Engineer: The target is a DUF6508 domain-containing protein from Acetoanaerobium, possibly a single domain of it: MNNKDKKQLLINLHVPNTEYKHEVFYKALQEMDDLIGDYSKYFIDMDVDKALELTATANYELCCALLTLTLREDYWSEGSFEERYKAGQIMDIVNRMIELLE

The starting binder is an antibody Fv, numbered sequentially along each chain: VH: EVQLVESGAEVKKPGSSVKVSCMASGGTSGVYLDSWVRQAPGQGLEWMGGIIPIKGRTNYAQKFQGRVTITADASTSTVYMELSSLRSEDTAVYYCARETLPVGPLGALEYEQVWGQGTTVTVSS VL: QSALTQPASLSGSPGQSITISCSGSSSDPVNLAFVSWYQQHPGKAPKLIIYDVSNRPSGVSDRLSGSKSGTTASLTISGLQAEDEADYYCSSEDVDYKPVFGGGTKLTVL

Predicted complex (target, then binder):
Amino acid sequence: MNNKDKKQLLINLHVPNTEYKHEVFYKALQEMDDLIGDYSKYFIDMDVDKALELTATANYELCCALLTLTLREDYWSEGSFEERYKAGQIMDIVNRMIELLE
Amino acid sequence: EVQLVESGAEVKKPGSSVKVSCMASGGTSGVYLDSWVRQAPGQGLEWMGGIIPIKGRTNYAQKFQGRVTITADASTSTVYMELSSLRSEDTAVYYCARETLPVGPLGALEYEQVWGQGTTVTVSS
Amino acid sequence: QSALTQPASLSGSPGQSITISCSGSSSDPVNLAFVSWYQQHPGKAPKLIIYDVSNRPSGVSDRLSGSKSGTTASLTISGLQAEDEADYYCSSEDVDYKPVFGGGTKLTVL
């Protein structure tokens, strides 16, 4: 997928709805081929909250790892993705990714 | 080093249920996922479901939803898989497996996966 | 049918390299970012040899390597040896974190 199409797909994640399921973000990253299977290598000695502090200065690859981390966190801590979305943390990453796609 | 020991072979009639146990011995720290995977004679691997014991979270393959129940007993370090309404097609070797999951502030992930020896379940009339 | 497609069988000679493919389907999209590979000898439980596309568990030979390109994951075995003769399964997860196995590949070393 080229950067123009990735940017549009990320922009489409801003559509408000009453349900913000992790599945929508998972499928978006999957379609872009931006799920980072070994995401944990980026966050040595960090918890998820500490890792998310990197968002504002992250490059594109690190943003993909951050989103992947939040998706995988929800697997072992059910509901965590929704909590982070409500806190603005998920869309902060998405917005950073949009900035980085020219 | 963790070892998984499964219960012995079972011969069952169609329509009955089977409950296979998987006991962990040795040290396992952190959060882990225990899964059940079966293999019919001459066939491939088929994931049935799993449990994260500390969370009590179960996940089942759609094919087995309604027939499979996976439970855990932390006091005995044992995970159970019960399959009901048995058919001849359920004849298989049933494996349990344990894998480590990422944990929060500890950061370092030593990924490990271990398998039980398998439990042969034969369903025949 | 499995959502992950593998060749049913492959063969190679000692010392050669061989590659086993594992392909996803667009009609049943399974995430290939978390691909695992398993080796199974006759009468034995499966053994994890690759996880998260390319990571080797401790004790797994560096002759085994994993990679991914597009919708295809690959397991490469270099310097083929007799003990590599086994069944090999790829596995990945769907959007609901449910593992799906490929149909398996029987590797024969001639």
């Amino acid at each position: 997928m080229n950067n123009k199409d990735k940017k549009q797909l990320l922009i489409n994640l801003h559509v408000p709805n009453t349900e913000y399921k992790h599945e929508v973000f998972y499928k978006a990253l999957q379609e872009m081929d931006d799920l980072i299977g070994d995401y944990s290598k980026y966050f040595i000695d960090m918890d998820v909250d500490k890792a998310l502090e990197l968002t504002a200065t992250a490059n594109y690859e690190l943003c993909c790892a951050l989103l992947t981390l939040t998706l995988r966190e929800d697997y072992w801590s059910e509901g965590s993705f929704e909590e982070r979305y409500k806190a603005g943390q998920i869309m902060d990453i998405v917005n950073r990714m949009i900035e980085l796609l020219e | 080093e963790v070892q998984l020991v499964e219960s012995g072979a079972e011969v069952k009639k169609p329509g009955s249920s089977v409950k296979v146990s998987c006991m962990a011995s040795g040290g396992t720290s952190g959060v882990y996922l225990d899964s059940w995977v079966r293999q019919a004679p001459g066939q491939g691997l088929e994931w049935m479901g799993g449990i994260i014991p500390i969370k009590g979270r179960t996940n089942y393959a759609q094919k087995f939803q309604g027939r499979v129940t996976i439970t855990a007993d932390a006091s005995t370090s044992t995970v159970y898989m019960e399959l009901s309404s048995l058919r001849s097609e359920d004849t298989a070797v049933y494996y349990c497996a344990r894998e480590t999951l990422p944990v929060g502030p500890l950061g370092a992930l030593e990924y490990e996966q271990v398998w039980g020896q398998g439990t042969t379940v034969t369903v025949s009339s | 049918q499995s959502a992950l497609t593998q060749p049913a069988s492959l063969s190679g000679s000692p010392g050669q390299s061989i590659t086993i493919s594992c392909s996803g389907s667009s009609s049943d999209p399974v995430n290939l970012a978390f691909v695992s590979w398993y080796q199974q000898h006759p009468g034995k439980a499966p053994k994890l040899i690759i996880y998260d596309v390319s990571n080797r568990p401790s004790g797994v030979s560096d002759r085994l390597s994993g990679s991914k390109s597009g919708t295809t994951a690959s397991l490469t075995i270099s310097g083929l040896q007799a003990e590599d003769e086994a069944d090999y399964y790829c596995s990945s997860e769907d959007v609901d974190y449910k593992p799906v196995f490929g149909g398996g590949t029987k590797l024969t070393v001639l």

How does it sit?

Analyst: Every structure and binding outcome here is computed, and none is measured. Light F34, in CDR-L1, rests against target G37, T68 and R72, with light N31 and A33 against target L35. In CDR-L3, light E93 forms a salt bridge with target R72, light Y97 lies against target H22 and Y75, and light D96 sits near the like-charged target E23. Heavy R57 meets target Y75, while heavy L101 and P102, in CDR-H3, lean on target W76.

Engineer: Evaluate the effect of light F34Q + light Y97S on affinity.

Analyst: Predicted affinity decreases sharply. Small or flexible polar side chains replace the rings that lie against target R72 and Y75, and no reliable pose emerges. Lost aromatic packing is a plausible cause, but neither mutation can be blamed alone.

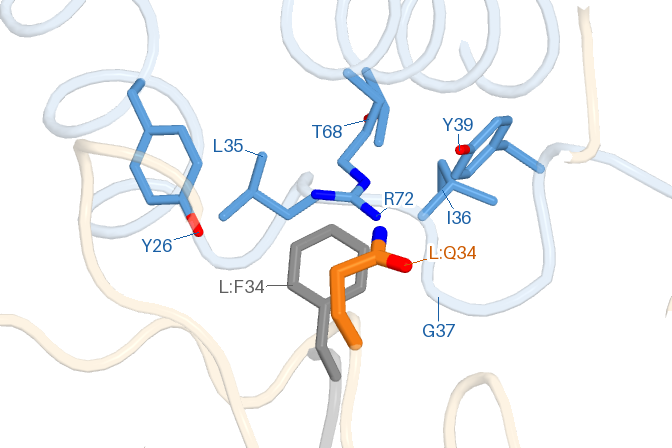
Light F34Q, with the old side chain gray, the new one orange, and target residues including G37, T68 and R72 blue. Only one of the repeated predictions is pictured each time, with dashes for its possible hydrogen bonds; the discussion ignores those that don't recur across predictions.

Engineer: I only have budget for variants that improve binding. Does heavy R57H + light F34E qualify?

Analyst: It doesn't; modelled binding goes far down. The binder cannot be placed with confidence. Histidine may be too short to keep the arginine's hydrogen bond to the target Y75 backbone, and glutamate brings charge where a nonpolar ring packs, apparently without enough compensation from nearby target R72.

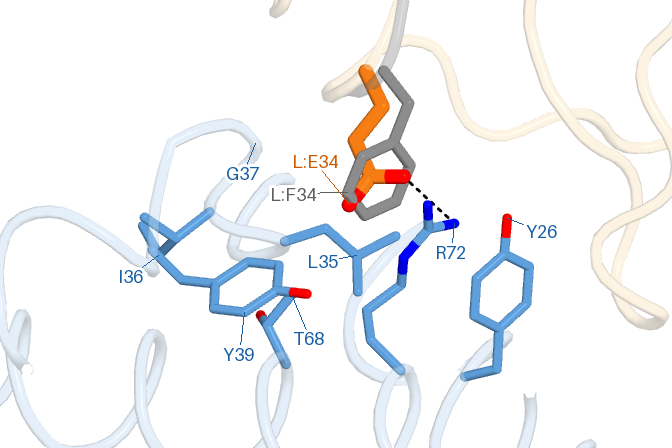
Light F34E beside target G37, T68 and R72.

Engineer: Rate heavy L101V + light P29A as positive, negative or null for affinity.

Analyst: Null, most likely, going by the prediction. Valine still packs against target W76, which heavy I52 now also reaches. Light P29 only grazes target Q30, so alanine has little to lose there. The starting design stays.

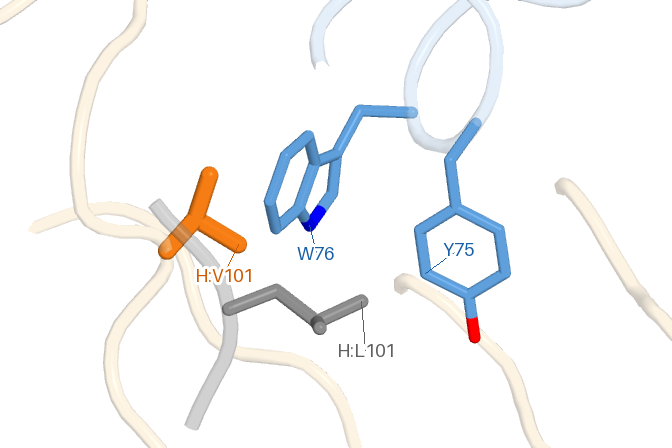
Heavy L101V beside target Y75 and W76.

Engineer: Is heavy P102G + light D52L + light Y97I neutral as far as binding goes?

Analyst: Yes, it is predicted to be about neutral, and it is not kept. Glycine hardly reaches target W76. Isoleucine holds target Y75 but gives up target H22 and the hydrogen bond to the target L71 backbone. Light L52 settles against target G37, which may offset those losses.

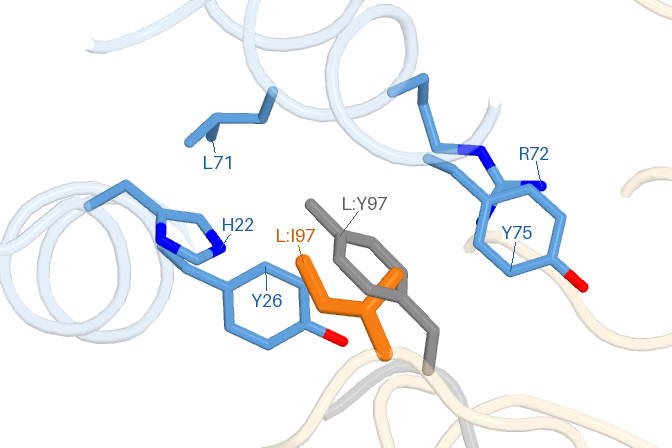
Light Y97I beside target H22, L71 and Y75.

Engineer: Should light F34H go into the affinity-maturation round?

Analyst: No; it seems to undermine predicted binding. With no dependable pose, the reason is an inference: the patch formed by target G37, T68 and R72 probably suits phenylalanine better than a smaller, more polar ring.

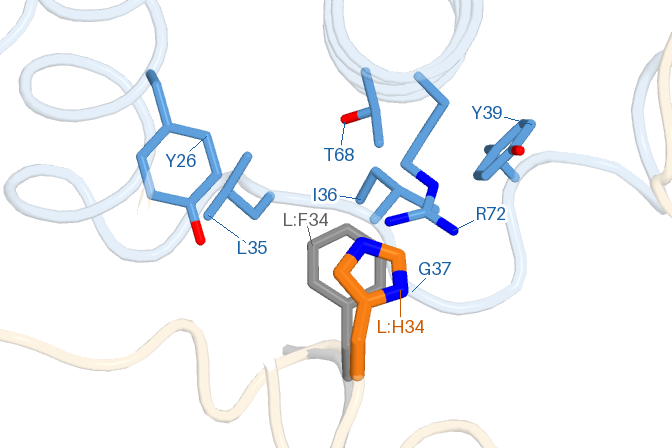
Light F34H near target G37, T68 and R72.

Engineer: What does heavy P102V + light F34L + light E93L do to affinity?

Analyst: Computed affinity falls steeply, and the pose is uncertain. Leucine cannot form the salt bridge that light E93 makes with target R72, and the ring against that same arginine goes too. Any cost from valine beside target W76 cannot be separated out.

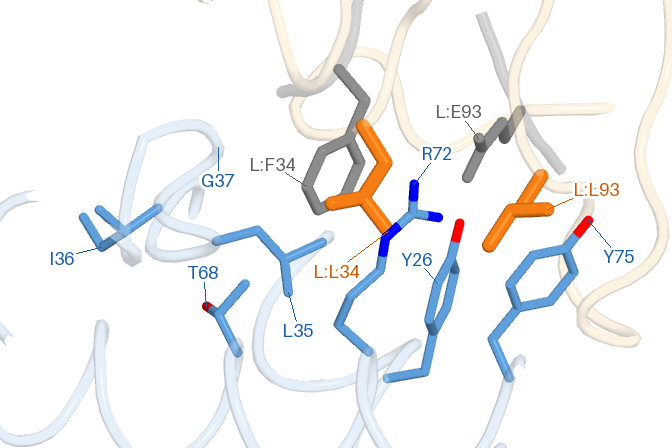
Light F34L + light E93L near target T68, R72 and Y75.

Engineer: Does light F34L + light N55T + light Y97T earn a place in my budget?

Analyst: It doesn't; expected binding drops a long way, with no trustworthy pose. Light N55 has no stable target contact to lose, so suspicion falls on removing the rings against target R72 and Y75.

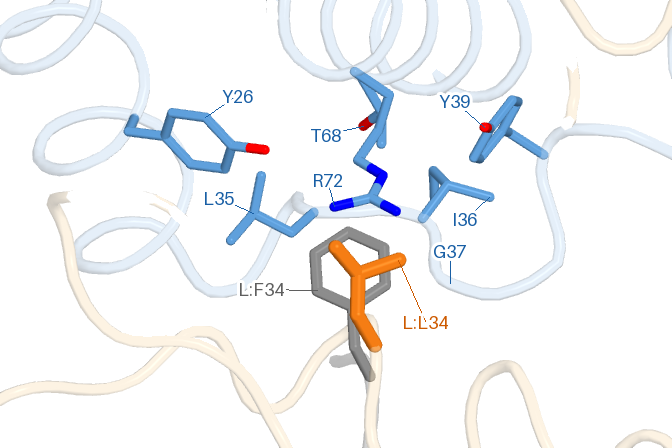
Light F34L beside target G37, T68 and R72.

Engineer: How would you rate heavy R57W + heavy P102M + light F34Y?

Analyst: Negative, most likely, for predicted affinity. The partners of target Y75, W76 and R72 change together, and the new placement is unclear. Tyrosine keeps a ring at light 34, but this variant cannot tell us whether its hydroxyl is tolerated.

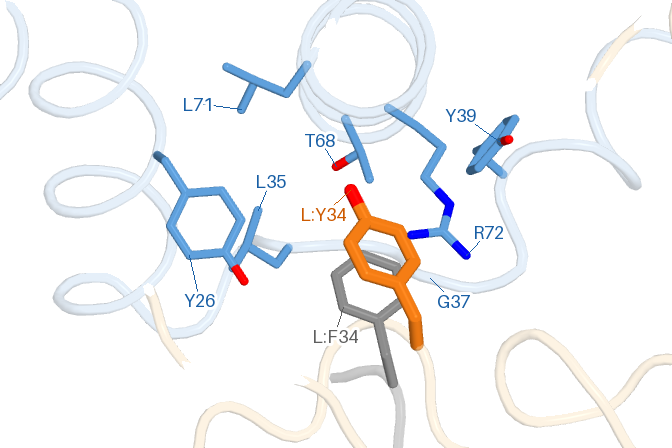
Light F34Y beside target Y39, T68 and R72.

Engineer: Is light P29L + light N31Y a neutral change?

Analyst: No, it is predicted to be beneficial, and it becomes the best design so far. The new side chains hardly explain it: light L29 just brushes target K27, and light Y31 loses the asparagine's packing on target Q30 and L35 without finding a steady partner.

Elsewhere, the light G70 backbone gains a hydrogen bond to target D33, light Y97 gains one to target D74, and light D96 no longer sits near target E23. Light V95 leaves target Y26. The pair may act indirectly, letting the light chain settle differently.

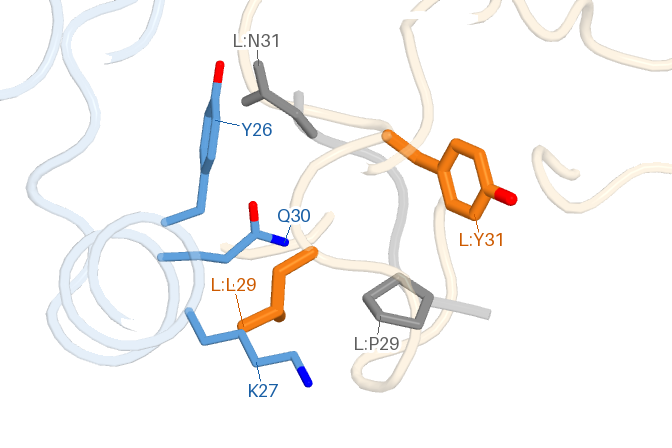
Light P29L + light N31Y near target Y26, K27 and Q30, with the old binder laid onto the new pose.

Engineer: Building on that, should heavy P102A go into the maturation round?

Analyst: No; modelled binding weakens. Alanine loses the proline's hold on target W76, and the pose shifts. Heavy Y111 picks up that tryptophan and new hydrogen bonds appear, but heavy P105 and L106 lose contacts around target F43 and D45. Proline's rigidity may help position the whole loop.

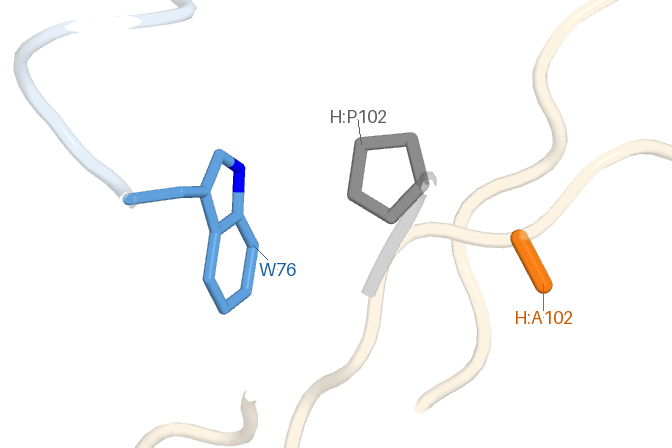
Heavy P102A beside target W76.

Engineer: Evaluate heavy L106I.

Analyst: Predicted affinity increases, and the mutation is carried forward. Both residues hydrogen-bond backbone to backbone with target D45 and M46 and pack against target F43 and L69. Isoleucine trades packing on target M46 for S40, while heavy K55 and light K68 gain hydrogen bonds to the backbones of target W76 and L35, respectively. Branching closer to the backbone probably fits this largely nonpolar patch better.

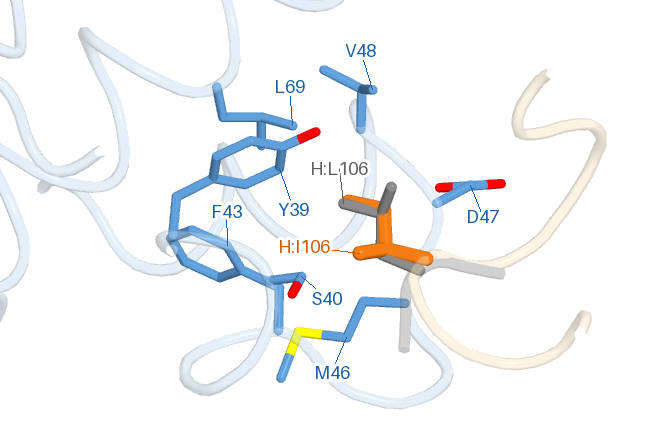
Heavy L106I among target S40, F43, M46 and L69.

Engineer: Does heavy Q113H + light Y97W + light P99T qualify for the budget?

Analyst: It qualifies; computed binding goes up, making this the best design so far. Tryptophan gives up the tyrosine's hydrogen bonds and its contact with target H22, but spreads across target Y26, L71, R72, D74 and Y75. Heavy L101 also gains target Y75. Broader aromatic packing is the likeliest explanation, although heavy H113 and light T99, which have no steady target contact, could help indirectly.

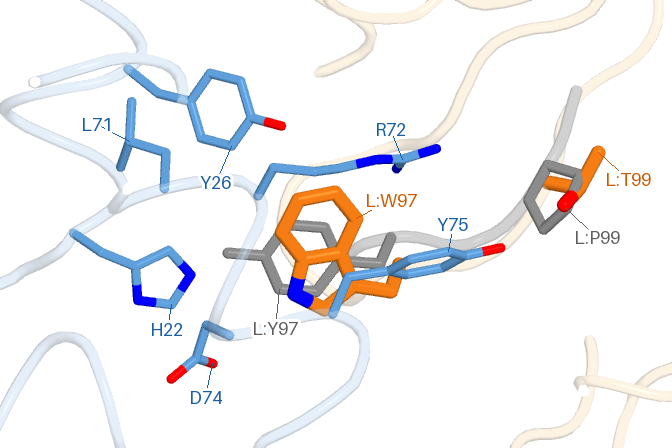
Light Y97W + light P99T with target Y26, L71, R72, D74 and Y75.

Engineer: Positive, negative or null for heavy P102S?

Analyst: Strongly negative, by the prediction. Serine still touches target W76, so the local contact does not explain it. Heavy I106 gains packing, but heavy L33 loses target Y75, heavy K55 loses its hydrogen bond to target W76, and heavy R57 stops packing against target E78. A more flexible loop may unsettle its neighbours.

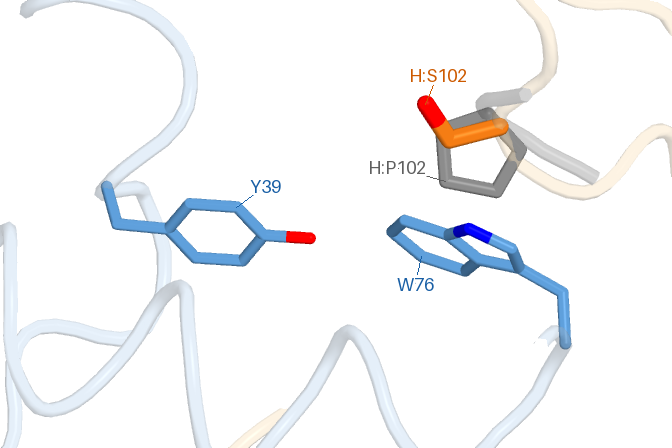
Heavy P102S near target Y39 and W76.

Engineer: Is light F34W + light V53K neutral?

Analyst: No, it is predicted to be very detrimental. Tryptophan keeps the phenylalanine's contacts and adds a hydrogen bond to the target G37 backbone. However, lysine loses the valine's packing on that glycine. The salt bridge from light D52 to target R72 also goes, as do hydrogen bonds to target D38 and D33. Either larger side chain could be crowding this patch.

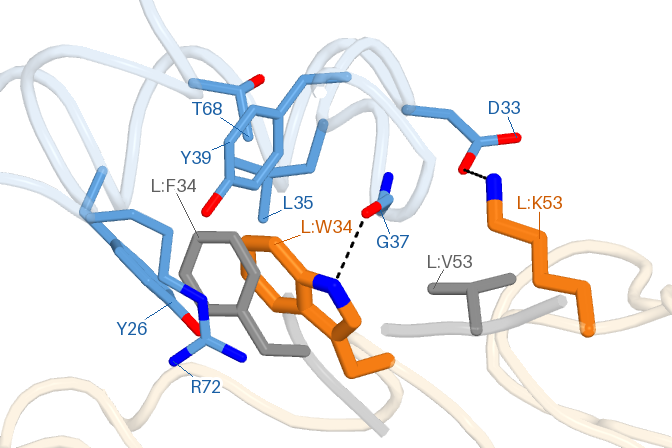
Light F34W + light V53K near target L35, G37 and R72.

Engineer: Should heavy I106F + light L29N + light W97Y go into the round?

Analyst: No; it is expected to weaken binding. Heavy F106 comes away from the target, losing the packing and the backbone hydrogen bonds to target D45 and M46. Light Y97 keeps only target Y75. Light 29 has no lasting contact either way, so the other mutations are likelier causes.

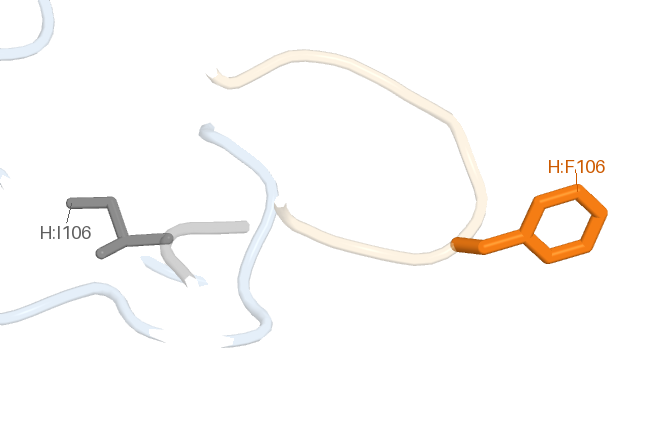
Heavy I106F, with the old binder laid onto the new pose and no target residue close enough to draw.

Engineer: How does heavy P102N + light F34L affect affinity?

Analyst: Modelled affinity decreases greatly. Asparagine stays against target W76, but leucine retains only target G37, losing target Y39, T68 and R72. The pose shifts, reshuffling the heavy-chain contacts around target Y75 and W76. Leucine, though hydrophobic, seems unable to cover what a flat ring covers, and losing the proline may add to the cost.

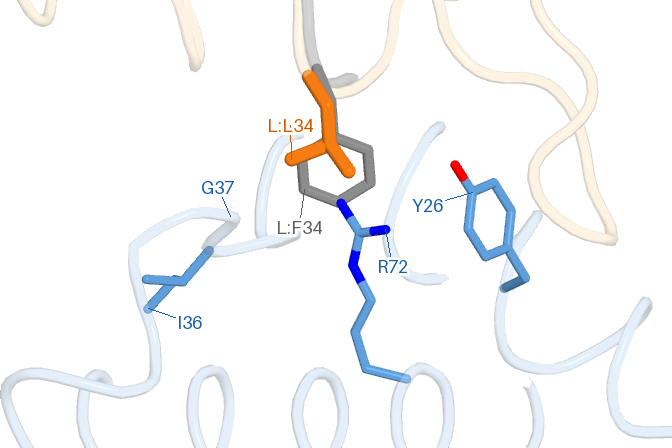
Light F34L near target Y26, G37 and R72, with the old binder laid onto the new pose.

Engineer: Is heavy P102G + heavy I106F worth the budget?

Analyst: It isn't; predicted binding goes down sharply. Glycine only skims target W76. Phenylalanine lies against target D45 and M46, but without the isoleucine's backbone hydrogen bonds or its packing on target S40, F43 and I44. CDR-H3 probably loosens at both of its footholds.

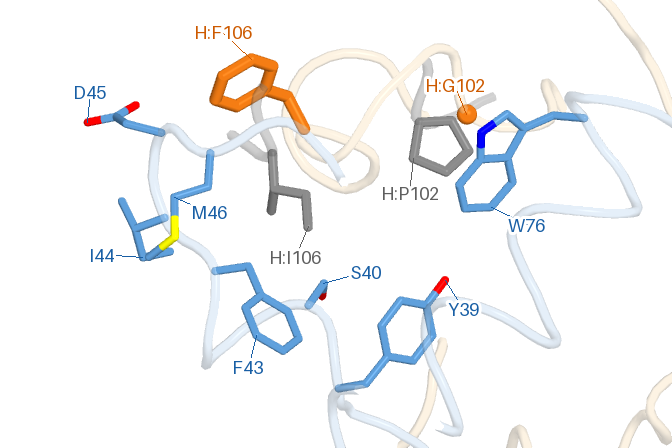
Heavy P102G + heavy I106F with target F43, D45, M46 and W76.

Engineer: Which design comes out best overall?

Analyst: The one carrying heavy L106I + heavy Q113H + light P29L + light N31Y + light Y97W + light P99T. It is predicted to bind far better than the start, with a confidently modelled interface: VH: EVQLVESGAEVKKPGSSVKVSCMASGGTSGVYLDSWVRQAPGQGLEWMGGIIPIKGRTNYAQKFQGRVTITADASTSTVYMELSSLRSEDTAVYYCARETLPVGPIGALEYEHVWGQGTTVTVSS VL: QSALTQPASLSGSPGQSITISCSGSSSDLVYLAFVSWYQQHPGKAPKLIIYDVSNRPSGVSDRLSGSKSGTTASLTISGLQAEDEADYYCSSEDVDWKTVFGGGTKLTVL

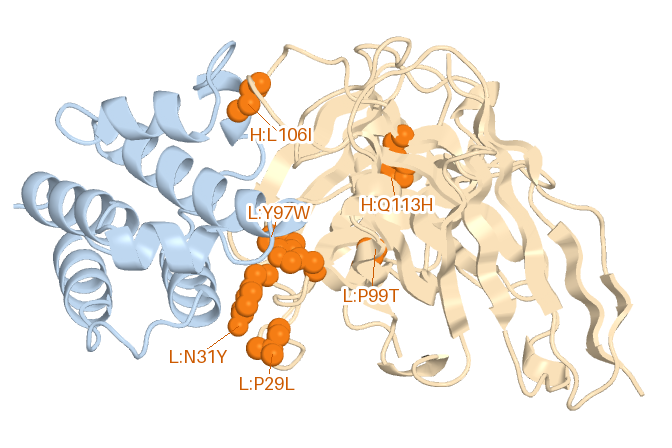
The final complex, with the target pale blue, the binder pale orange, and side chains that differ from the start as orange spheres.

Engineer: So what does this target want from a binder?

Analyst: The predictions favor aromatic packing and acidic partners around target R72: phenylalanine at light 34, tryptophan at light 97, and salt bridges from light D52 and E93. Light Y31, which arrives together with light L29, ends up against target Y26, K27 and Q30.

On the heavy chain, they favor proline at 102, flanked by aliphatic L101 and V103, against target W76. Isoleucine suits heavy 106, packing on target S40, F43 and I44 while its backbone pairs with target D45 and M46.

They argue against replacing light F34, since every variant that does so fares worse, although only histidine is tried alone. Alanine and serine at heavy 102 each cost predicted binding, and glycine breaks even only in one combination on the starting design. Phenylalanine at heavy 106 also looks unfavorable, though it appears only alongside other mutations.